# Shaping a minibinder against Boletus edulis lectin

The surface of Boletus edulis lectin considered here brings together a strand and loop bearing aromatic side chains and a short helix displaying leucine, valine and proline. Polar and charged groups lie around these nonpolar ones.

Target sequence: TYSITLRVFQRNPGRGFFSIVEKTVFHYANGGTWSEAKGTHTLTMGGSGTSGVLRFMSDKGELITVAVGVHNYKRWCDVVTGLKPEETALVINPQYYNNGPRAYTREKQLAEYNVTSVVGTRFEVKYTVVEGNNLEANVIFS

Starting design, a helical minibinder of 63 residues: MPSKEARAAIRHIYEGMKKADPQTRKLAKRALEKMFKNMTKEEVRSILTKEELEEIRTEKFKQ

Folding the sequences together gives this model.
Amino acid sequence: TYSITLRVFQRNPGRGFFSIVEKTVFHYANGGTWSEAKGTHTLTMGGSGTSGVLRFMSDKGELITVAVGVHNYKRWCDVVTGLKPEETALVINPQYYNNGPRAYTREKQLAEYNVTSVVGTRFEVKYTVVEGNNLEANVIFS
Amino acid sequence: MPSKEARAAIRHIYEGMKKADPQTRKLAKRALEKMFKNMTKEEVRSILTKEELEEIRTEKFKQ
Repeated sequence: TYSITLRVFQRNPGRGFFSIVEKTVFHYANGGTWSEAKGTHTLTMGGSGTSGVLRFMSDKGELITVAVGVHNYKRWCDVVTGLKPEETALVINPQYYNNGPRAYTREKQLAEYNVTSVVGTRFEVKYTVVEGNNLEANVIFS
Repeated sequence: MPSKEARAAIRHIYEGMKKADPQTRKLAKRALEKMFKNMTKEEVRSILTKEELEEIRTEKFKQ
């Protein structure tokens, strides 16, 4: 069993304030769920090969996803920006698998990732507890 | 034969559609149709039943 607890920080609200509009979990059979407490979001997973995606939308309409998961006993993460409405978390989550267009990113097992969108918003995911079964990461919008 | 990962992805999207709002269902349907373009009818039917495919086509799901 693994858990990944995310803390979300929005450091530059002038670029728009982001809210979660979709949560997904991808698993073969081992299950997983998102839970929320006091401004944190926890993905609980039954085992390796599981991940989850949070889709965020700003009050200015910007859409992005944050993906977190465990692959071969190591955490991974990604951020996708510039999403079209059809690129939902439901559709994106499985793209990390089956030699899909994002499978390479999962396989890199990154402990952090950052990107700046075309409209200038910076997104960062950085694990603060990078090993073990109870992982922690910060998600920073700036 | 579709890979294990392709089967899981299609099943994931279908099950998500059942719980989704109409707008999300429409978008997920488009994604499935794009995936089906590269599959034979037999391959698709190995993953989804005729009834499930009709639910996708009509965007009407039974609980």

All structures and binding outcomes here are computed, not measured. Each round makes changes to the working design, the best so far, and they are carried forward only if the result scores above it. Changes are always in the binder.

## Round 1: Ser3His, Glu5Lys and Met17Val

Ser3 lies in the binder's opening loop, and Glu5 and Met17 in helix 1. The starting design cannot be placed reliably on the lectin, so their partners are unknown. The variant scores below the working design. Its placement is also uncertain, leaving no contacts to explain the drop.

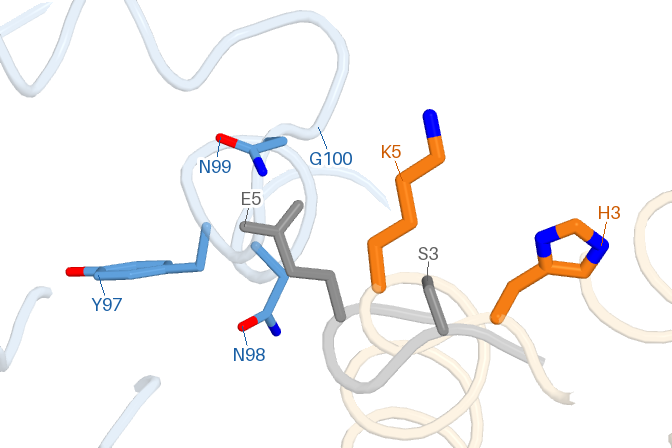
Glu5Lys and Ser3His near target Tyr97, Asn98 and Asn99, with old side chains gray, new ones orange and target residues blue. Each close-up shows one of several predicted models, with close polar atoms joined by dashes; the discussion ignores those that don't recur across predictions.

## Round 2: Gly16Ala

A methyl group is added at Gly16, a helix 1 position with no known partner. The result scores below the working design. Alanine generally favors a helix more than glycine does, but no dependable binding mode emerges.

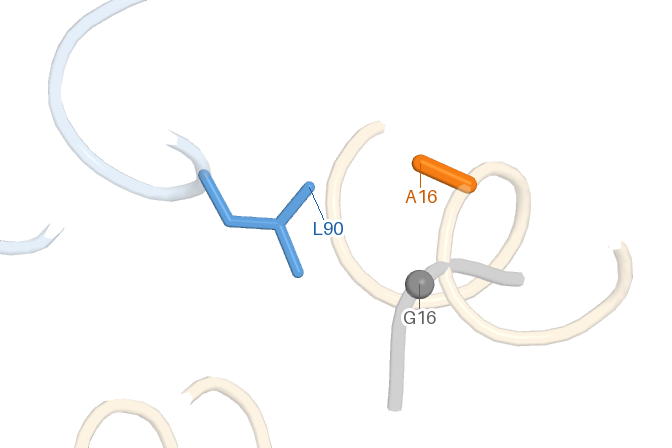
Gly16Ala with target Leu90.

## Round 3: Ala28Trp

In helix 2, Ala28, whose contacts are likewise unknown, becomes a bulky tryptophan. This scores below the working design. The model still cannot settle where the binder sits, so the cause is unclear.

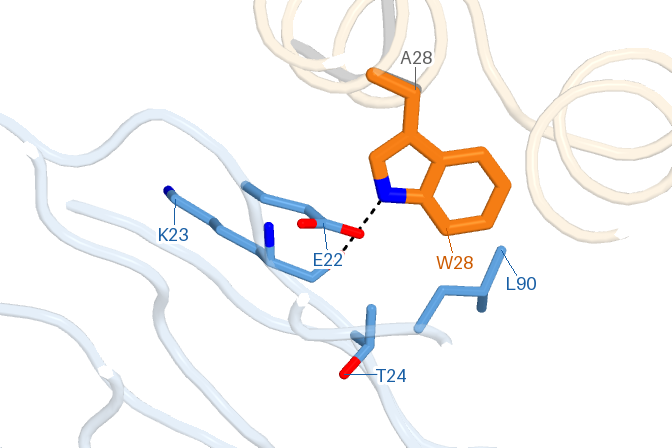
Ala28Trp with target Glu22, Lys23, Thr24 and Leu90.

## Round 4: Ala6Leu, Ala9Leu and His12Arg

Three helix 1 residues without established partners change: two alanines become leucines, and histidine becomes arginine. Together they score below the working design. No trustworthy interface appears, and the starting sequence stays.

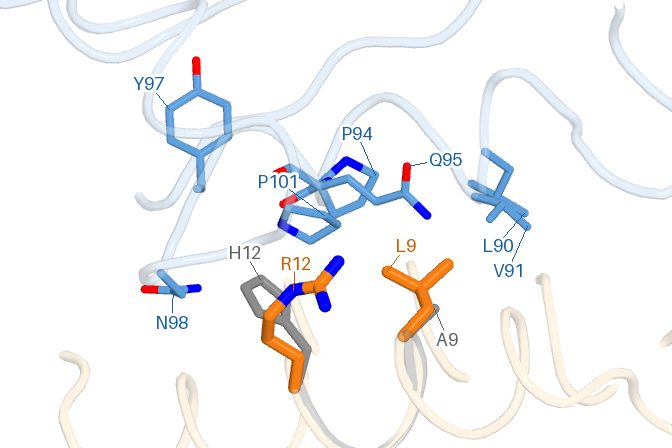
His12Arg and Ala9Leu with target Leu90, Val91, Pro94 and Asn98.

## Round 5: Ala6Leu and Ala9Val

The same two alanines, still without known contacts, become leucine and valine. The pair scores above the working design and is carried forward.

The binder now has a defined position, with Leu6 against target Asn98 and Val9 against target Phe26 and Pro94. Valine plausibly supplies a compact nonpolar surface for those two rings, although the credit cannot be divided between the changes. Leu6 was also present in round 4, so the difference between these rounds lies at positions 9 and 12.

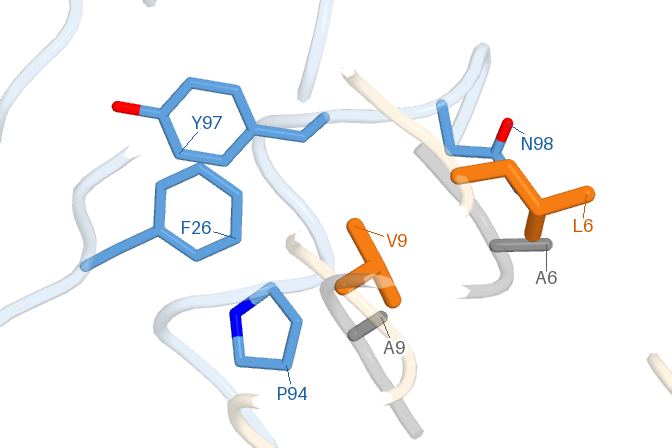
Ala9Val and Ala6Leu with target Phe26, Pro94, Tyr97 and Asn98.

## Round 6: Leu6Gln, Ala8Ile and Leu27Tyr

Leu6 touches target Asn98, Ala8 in helix 1 meets target Phe26 and Tyr28, and Leu27 in helix 2 rests on target Glu86. Changing all three scores about level with the working design, so none is kept.

Gln6 only grazes Asn98, Ile8 retains both aromatic partners, and Tyr27 adds target Pro85. Binder Glu5 gains a hydrogen bond to target Tyr28 but loses its salt bridge to target Arg106. Gains and losses may cancel.

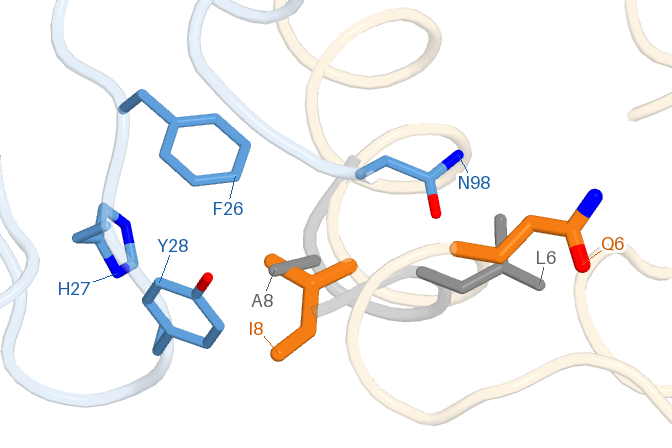
Ala8Ile and Leu6Gln with target Phe26, His27, Tyr28 and Asn98.

## Round 7: Val9Ile and Arg57Lys

Val9, on target Phe26 and Pro94, grows by one carbon, while Arg57 in helix 4, which has no lasting target contact, becomes lysine. The variant scores below the working design.

Ile9 additionally reaches target Tyr97 and Asn98, but binder Leu6 leaves Asn98 and binder Glu5 loses its salt bridge. The larger side chain may be displacing its neighbors.

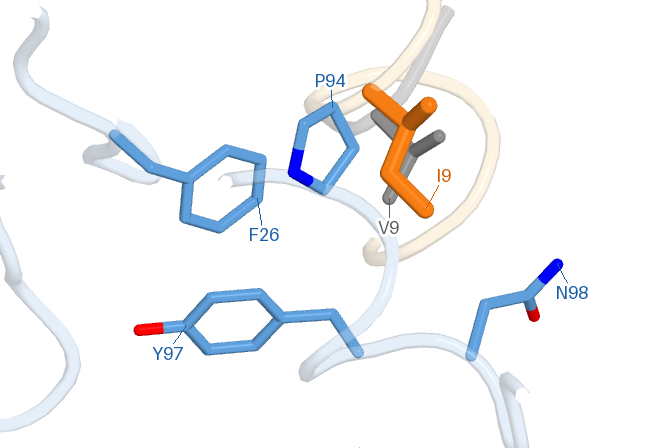
Val9Ile with target Phe26, Pro94, Tyr97 and Asn98.

## Round 8: Glu5Tyr

Glu5 lies against target Tyr28, Tyr97 and Asn98, hydrogen-bonds to the Asn98 backbone and pairs with Arg106. With tyrosine in its place, the binder scores above the working design, and the change is kept.

The binder shifts, laying Tyr5 along target Gln95, Asn98, Gly100 and Pro101. Binder Ile13 gains target Leu90 and Val91, and binder Thr24 gains target Glu22. The added nonpolar contact may outweigh the lost salt bridge in this arrangement.

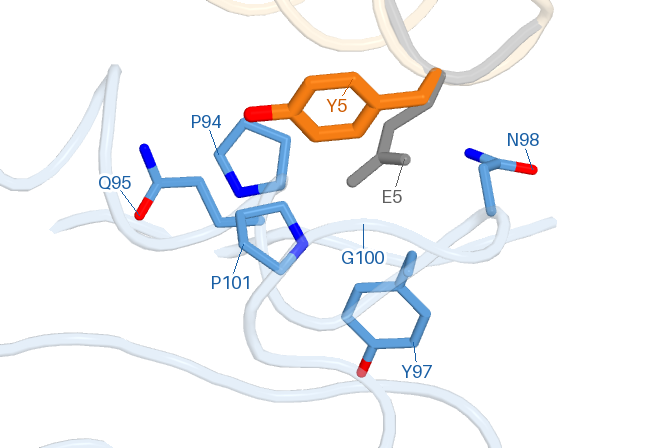
Glu5Tyr with target Gln95, Asn98, Gly100 and Pro101.

## Round 9: Tyr5Glu and His12Ser

Tyr5, along the target stretch from Gln95 to Pro101, reverts to glutamate. His12, which covers target Phe26, Leu90 and Pro94, shrinks to serine. This scores far below the working design.

The binder no longer has a reliable placement. It differs from the round 5 design only by Ser12, which suggests that the histidine ring helps anchor that sequence.

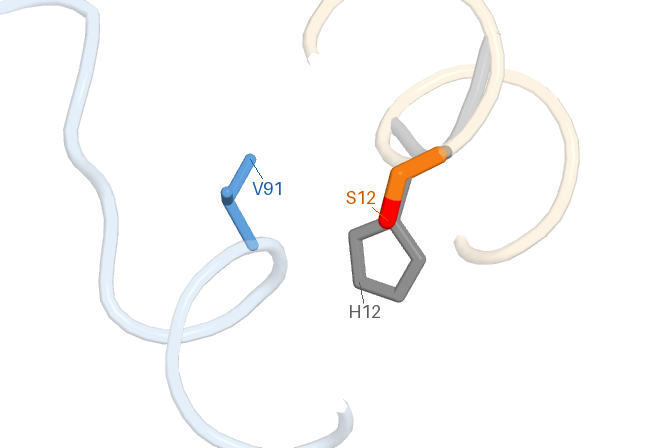
His12Ser with target Val91.

## Round 10: His12Ser, Gln23Leu and Ala31Glu

His12, on target Phe26, Leu90 and Pro94, again becomes serine. The other changes are in helix 2, where Gln23 has no steady partner and Ala31 just brushes target Glu86 and Val91. The variant scores roughly even with the working design, which stays.

In a shifted pose, Ser12 touches Phe26 and hydrogen-bonds to the backbone of target His27, while Glu31 meets Val91. Leu23 finds no partner. Evidently serine can be tolerated at position 12, depending on the rest of the binder.

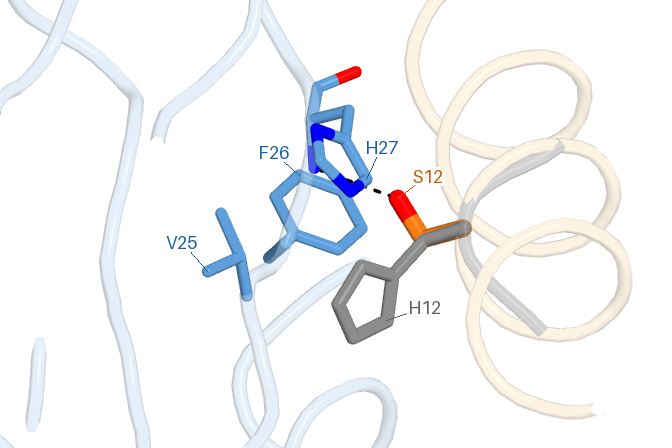
His12Ser with target Val25, Phe26 and His27.

## Round 11: Tyr5Glu, His12Ser and Leu27Phe

Tyr5 contacts target Gln95, Asn98, Gly100 and Pro101; His12 contacts target Phe26, Leu90 and Pro94; and Leu27 now contacts target Pro85 and Thr88. The triple change scores far above the working design and is carried forward.

The binder shifts again. Glu5 regains its salt bridge to target Arg106 and hydrogen-bonds to target Tyr28 and the Asn98 backbone. Ser12 bonds to the backbone of target Val25, and Phe27 lies against target Pro85 and Glu86.

Only Leu27Phe separates this variant from that of round 9, so it makes the difference in this background. Its flat ring may seat helix 2 on the proline-containing loop, helping helix 1 make its polar contacts.

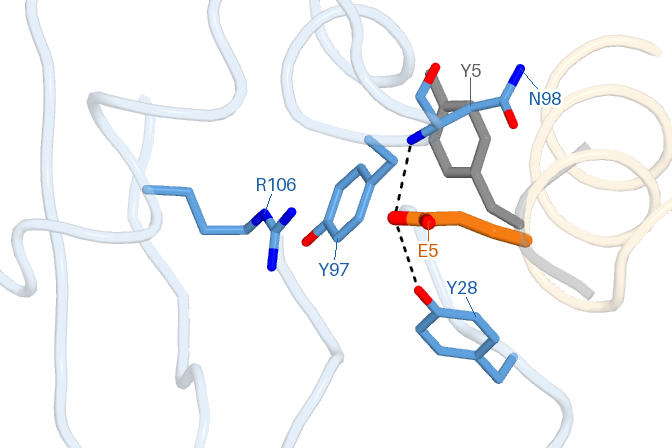
Tyr5Glu with target Tyr28, Tyr97, Asn98 and Arg106.

## Round 12: Lys4Arg, Glu5Tyr and Ala8Arg

In helix 1, Lys4 leans on target Tyr28, Glu5 links target Tyr28, Asn98 and Arg106, and Ala8 sits against target Phe26 and Tyr28. Their replacements score far below the working design.

Arg4 keeps Tyr28, Tyr5 bonds to the backbone of target Pro94 and Tyr97, and Arg8 bonds to that of target His27. However, the salt bridge is gone, as is the bond from binder Ser12 to target Val25. Losing the glutamate and enlarging position 8 may both contribute.

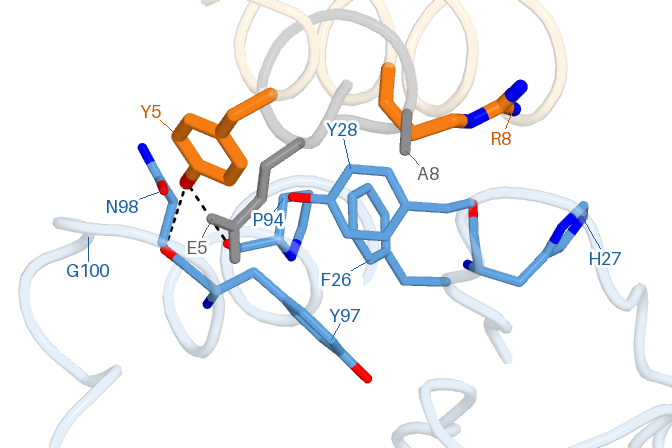
Glu5Tyr and Ala8Arg with target Phe26, His27, Tyr28, Pro94 and Tyr97.

## Round 13: Leu6Ala, Val9Ala and Ser12Asn

Leu6, on target Asn98, and Val9, on target Phe26 and Pro94, return to alanine. Ser12, bonded to the target Val25 backbone, becomes asparagine. The result scores on a par with the working design and is not kept.

Both alanines make only faint contact. Asn12 bonds to the target His27 backbone, and binder Ser3 to Asn98. These bonds may compensate, or the round 5 side chains may matter less once Phe27 is present.

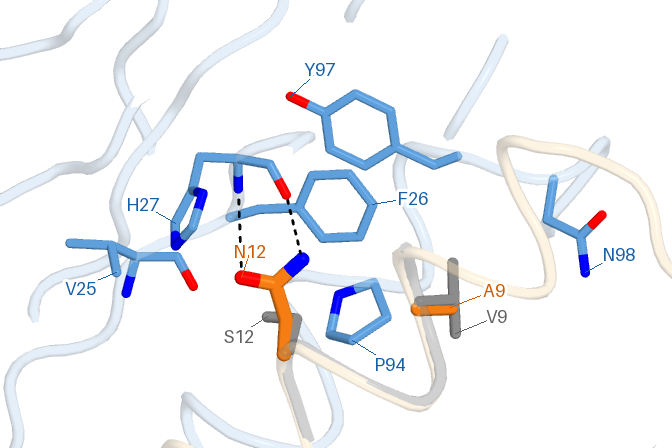
Ser12Asn and Val9Ala with target Val25, Phe26, His27 and Pro94.

## Round 14: Ala8Ile

Ala8 presents a single methyl group to target Phe26 and Tyr28. Isoleucine here scores far below the working design, and the binder's position becomes uncertain.

The branched side chain probably cannot fit against the rings in this arrangement. It was accommodated in round 6, so the room available seems to depend on the surrounding sequence.

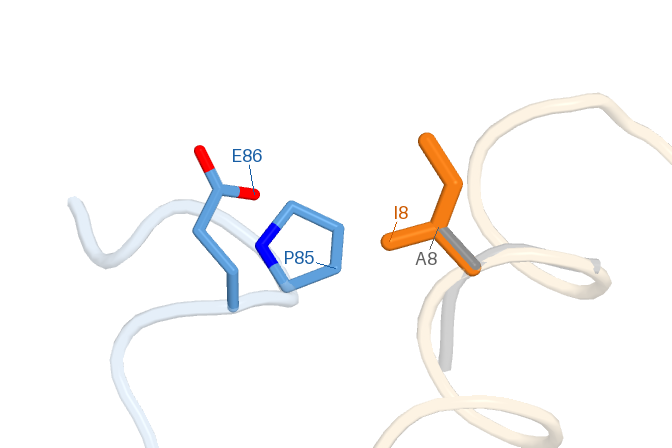
Ala8Ile with target Pro85 and Glu86.

## Round 15: Lys4Ile

Lys4, beside target Tyr28, becomes an uncharged isoleucine. The variant scores about the same as the working design, and lysine stays. Ile4 touches the same ring, suggesting that this contact needs hydrocarbon more than charge.

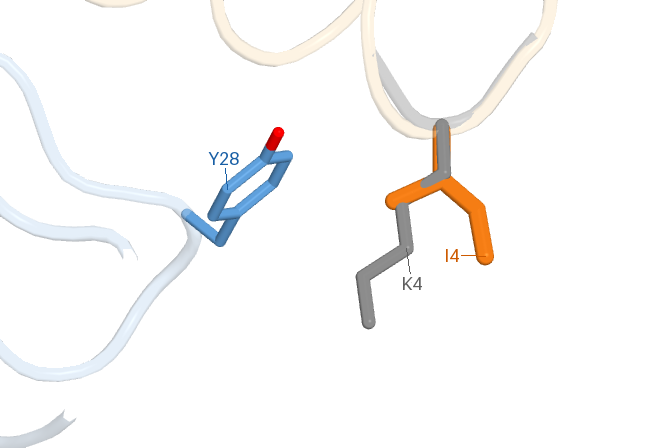
Lys4Ile with target Tyr28.

## Round 16: Met1Ser and Val9Met

Met1 in the opening loop has no persistent partner, whereas Val9 meets target Phe26 and Pro94. With both changed, the binder scores below the working design.

Ser1 remains unengaged. Met9 extends to target Tyr97 and Asn98, while binder Lys4 and Glu5 lose target Tyr28. As in round 7, a larger residue at position 9 appears to disturb the contacts around Glu5.

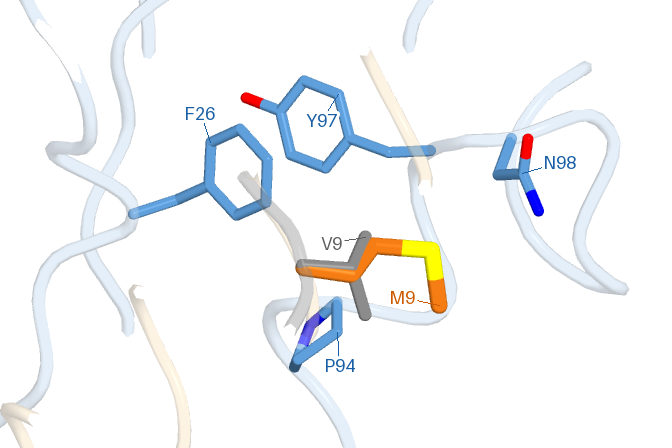
Val9Met with target Phe26, Pro94, Tyr97 and Asn98.

## Round 17: Ala8Leu, Ser12Asn and Ile13Met

Along helix 1, Ala8 touches target Phe26 and Tyr28, Ser12 bonds to target Val25, and Ile13 rests on target Pro94. The combined changes score far below the working design.

No credible pose remains. Leu8 is a likely cause, given round 14 and the tolerance of Asn12 in round 13, but Met13 is not tested separately.

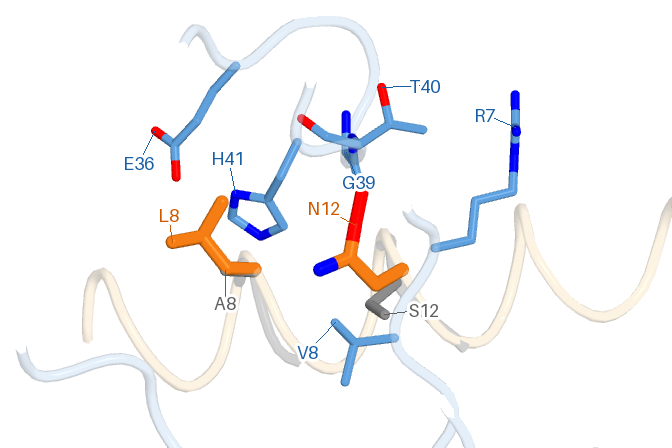
Ser12Asn and Ala8Leu with target Arg7, Val8, Glu36 and His41.

## Round 18: Ile13Leu and Val44Ile

Ile13 contacts target Pro94, and Val44 in helix 3 has no consistent target contact. These conservative changes score level with the working design and are set aside.

Leu13 keeps Pro94 and adds target Leu90, while binder Ser12 loses its backbone hydrogen bond, perhaps an even trade. Ile44 gains no partner.

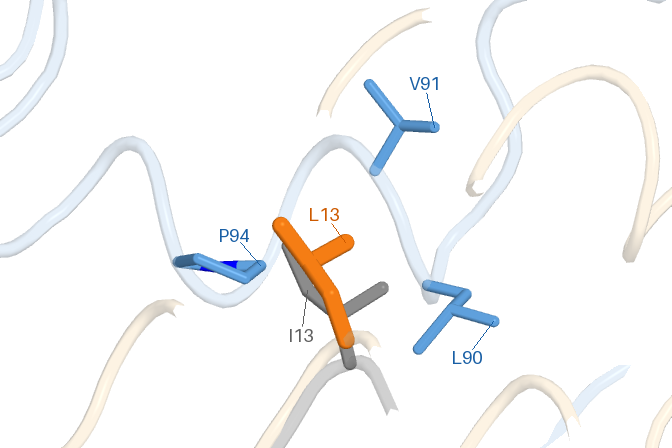
Ile13Leu with target Leu90, Val91 and Pro94.

## Round 19: Lys4Arg and Leu6Lys

Lys4 lies on target Tyr28 and Leu6 on target Asn98. The variant scores about even with the working design, which is retained.

Arg4 and Lys6 keep those partners, although binder Ser12 again loses its bond to target Val25. Both positions seem to accept varied side chains.

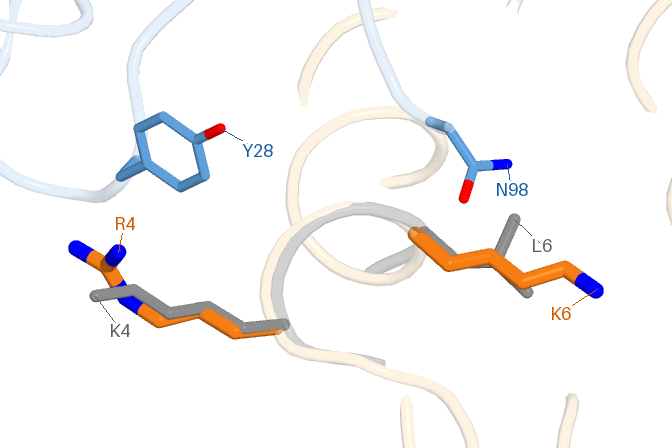
Lys4Arg and Leu6Lys with target Tyr28 and Asn98.

## The resulting design

The best design overall comes from round 11: MPSKELRAVIRSIYEGMKKADPQTRKFAKRALEKMFKNMTKEEVRSILTKEELEEIRTEKFKQ

It carries Ala6Leu, Ala9Val, His12Ser and Leu27Phe, with position 5 back at its original glutamate. It scores far above the starting design, and its interface is predicted with confidence.

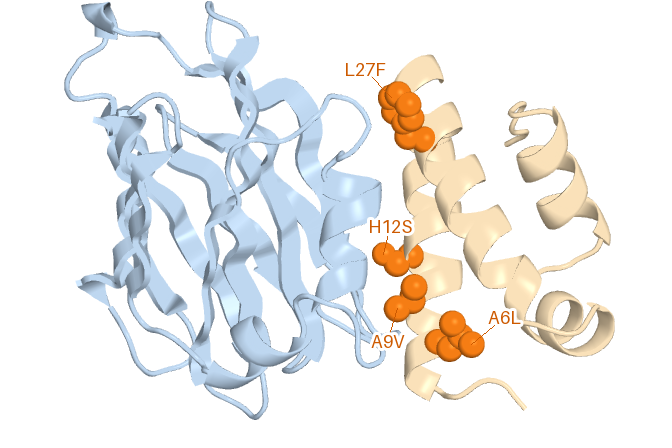
The whole final complex, with the target pale blue, the binder pale orange and side chains that differ from the start as orange spheres.

## What this target wants from a binder

The predictions favor helix 1 lying across target Phe26, Tyr28 and Pro94. Binder position 8 is best left as alanine, position 9 compact like valine or alanine, and position 13 aliphatic. Glutamate at position 5 ties together target Tyr28, Asn98 and Arg106, while tyrosine there helps only in an earlier, shifted arrangement. Serine or asparagine at position 12 can reach the target backbone, provided the rest of the interface supports the pose. Positions 4 and 6 are permissive.

On helix 2, the predictions favor phenylalanine at position 27 against target Pro85 and Glu86, with binder Thr24 on target Thr88 and Leu90, and binder Ala28 also on Leu90.

In this arrangement they disfavor bulk at position 8, anything larger than valine at position 9, and combinations that sacrifice the Glu5 network. Reaching more target residues does not by itself improve predicted binding.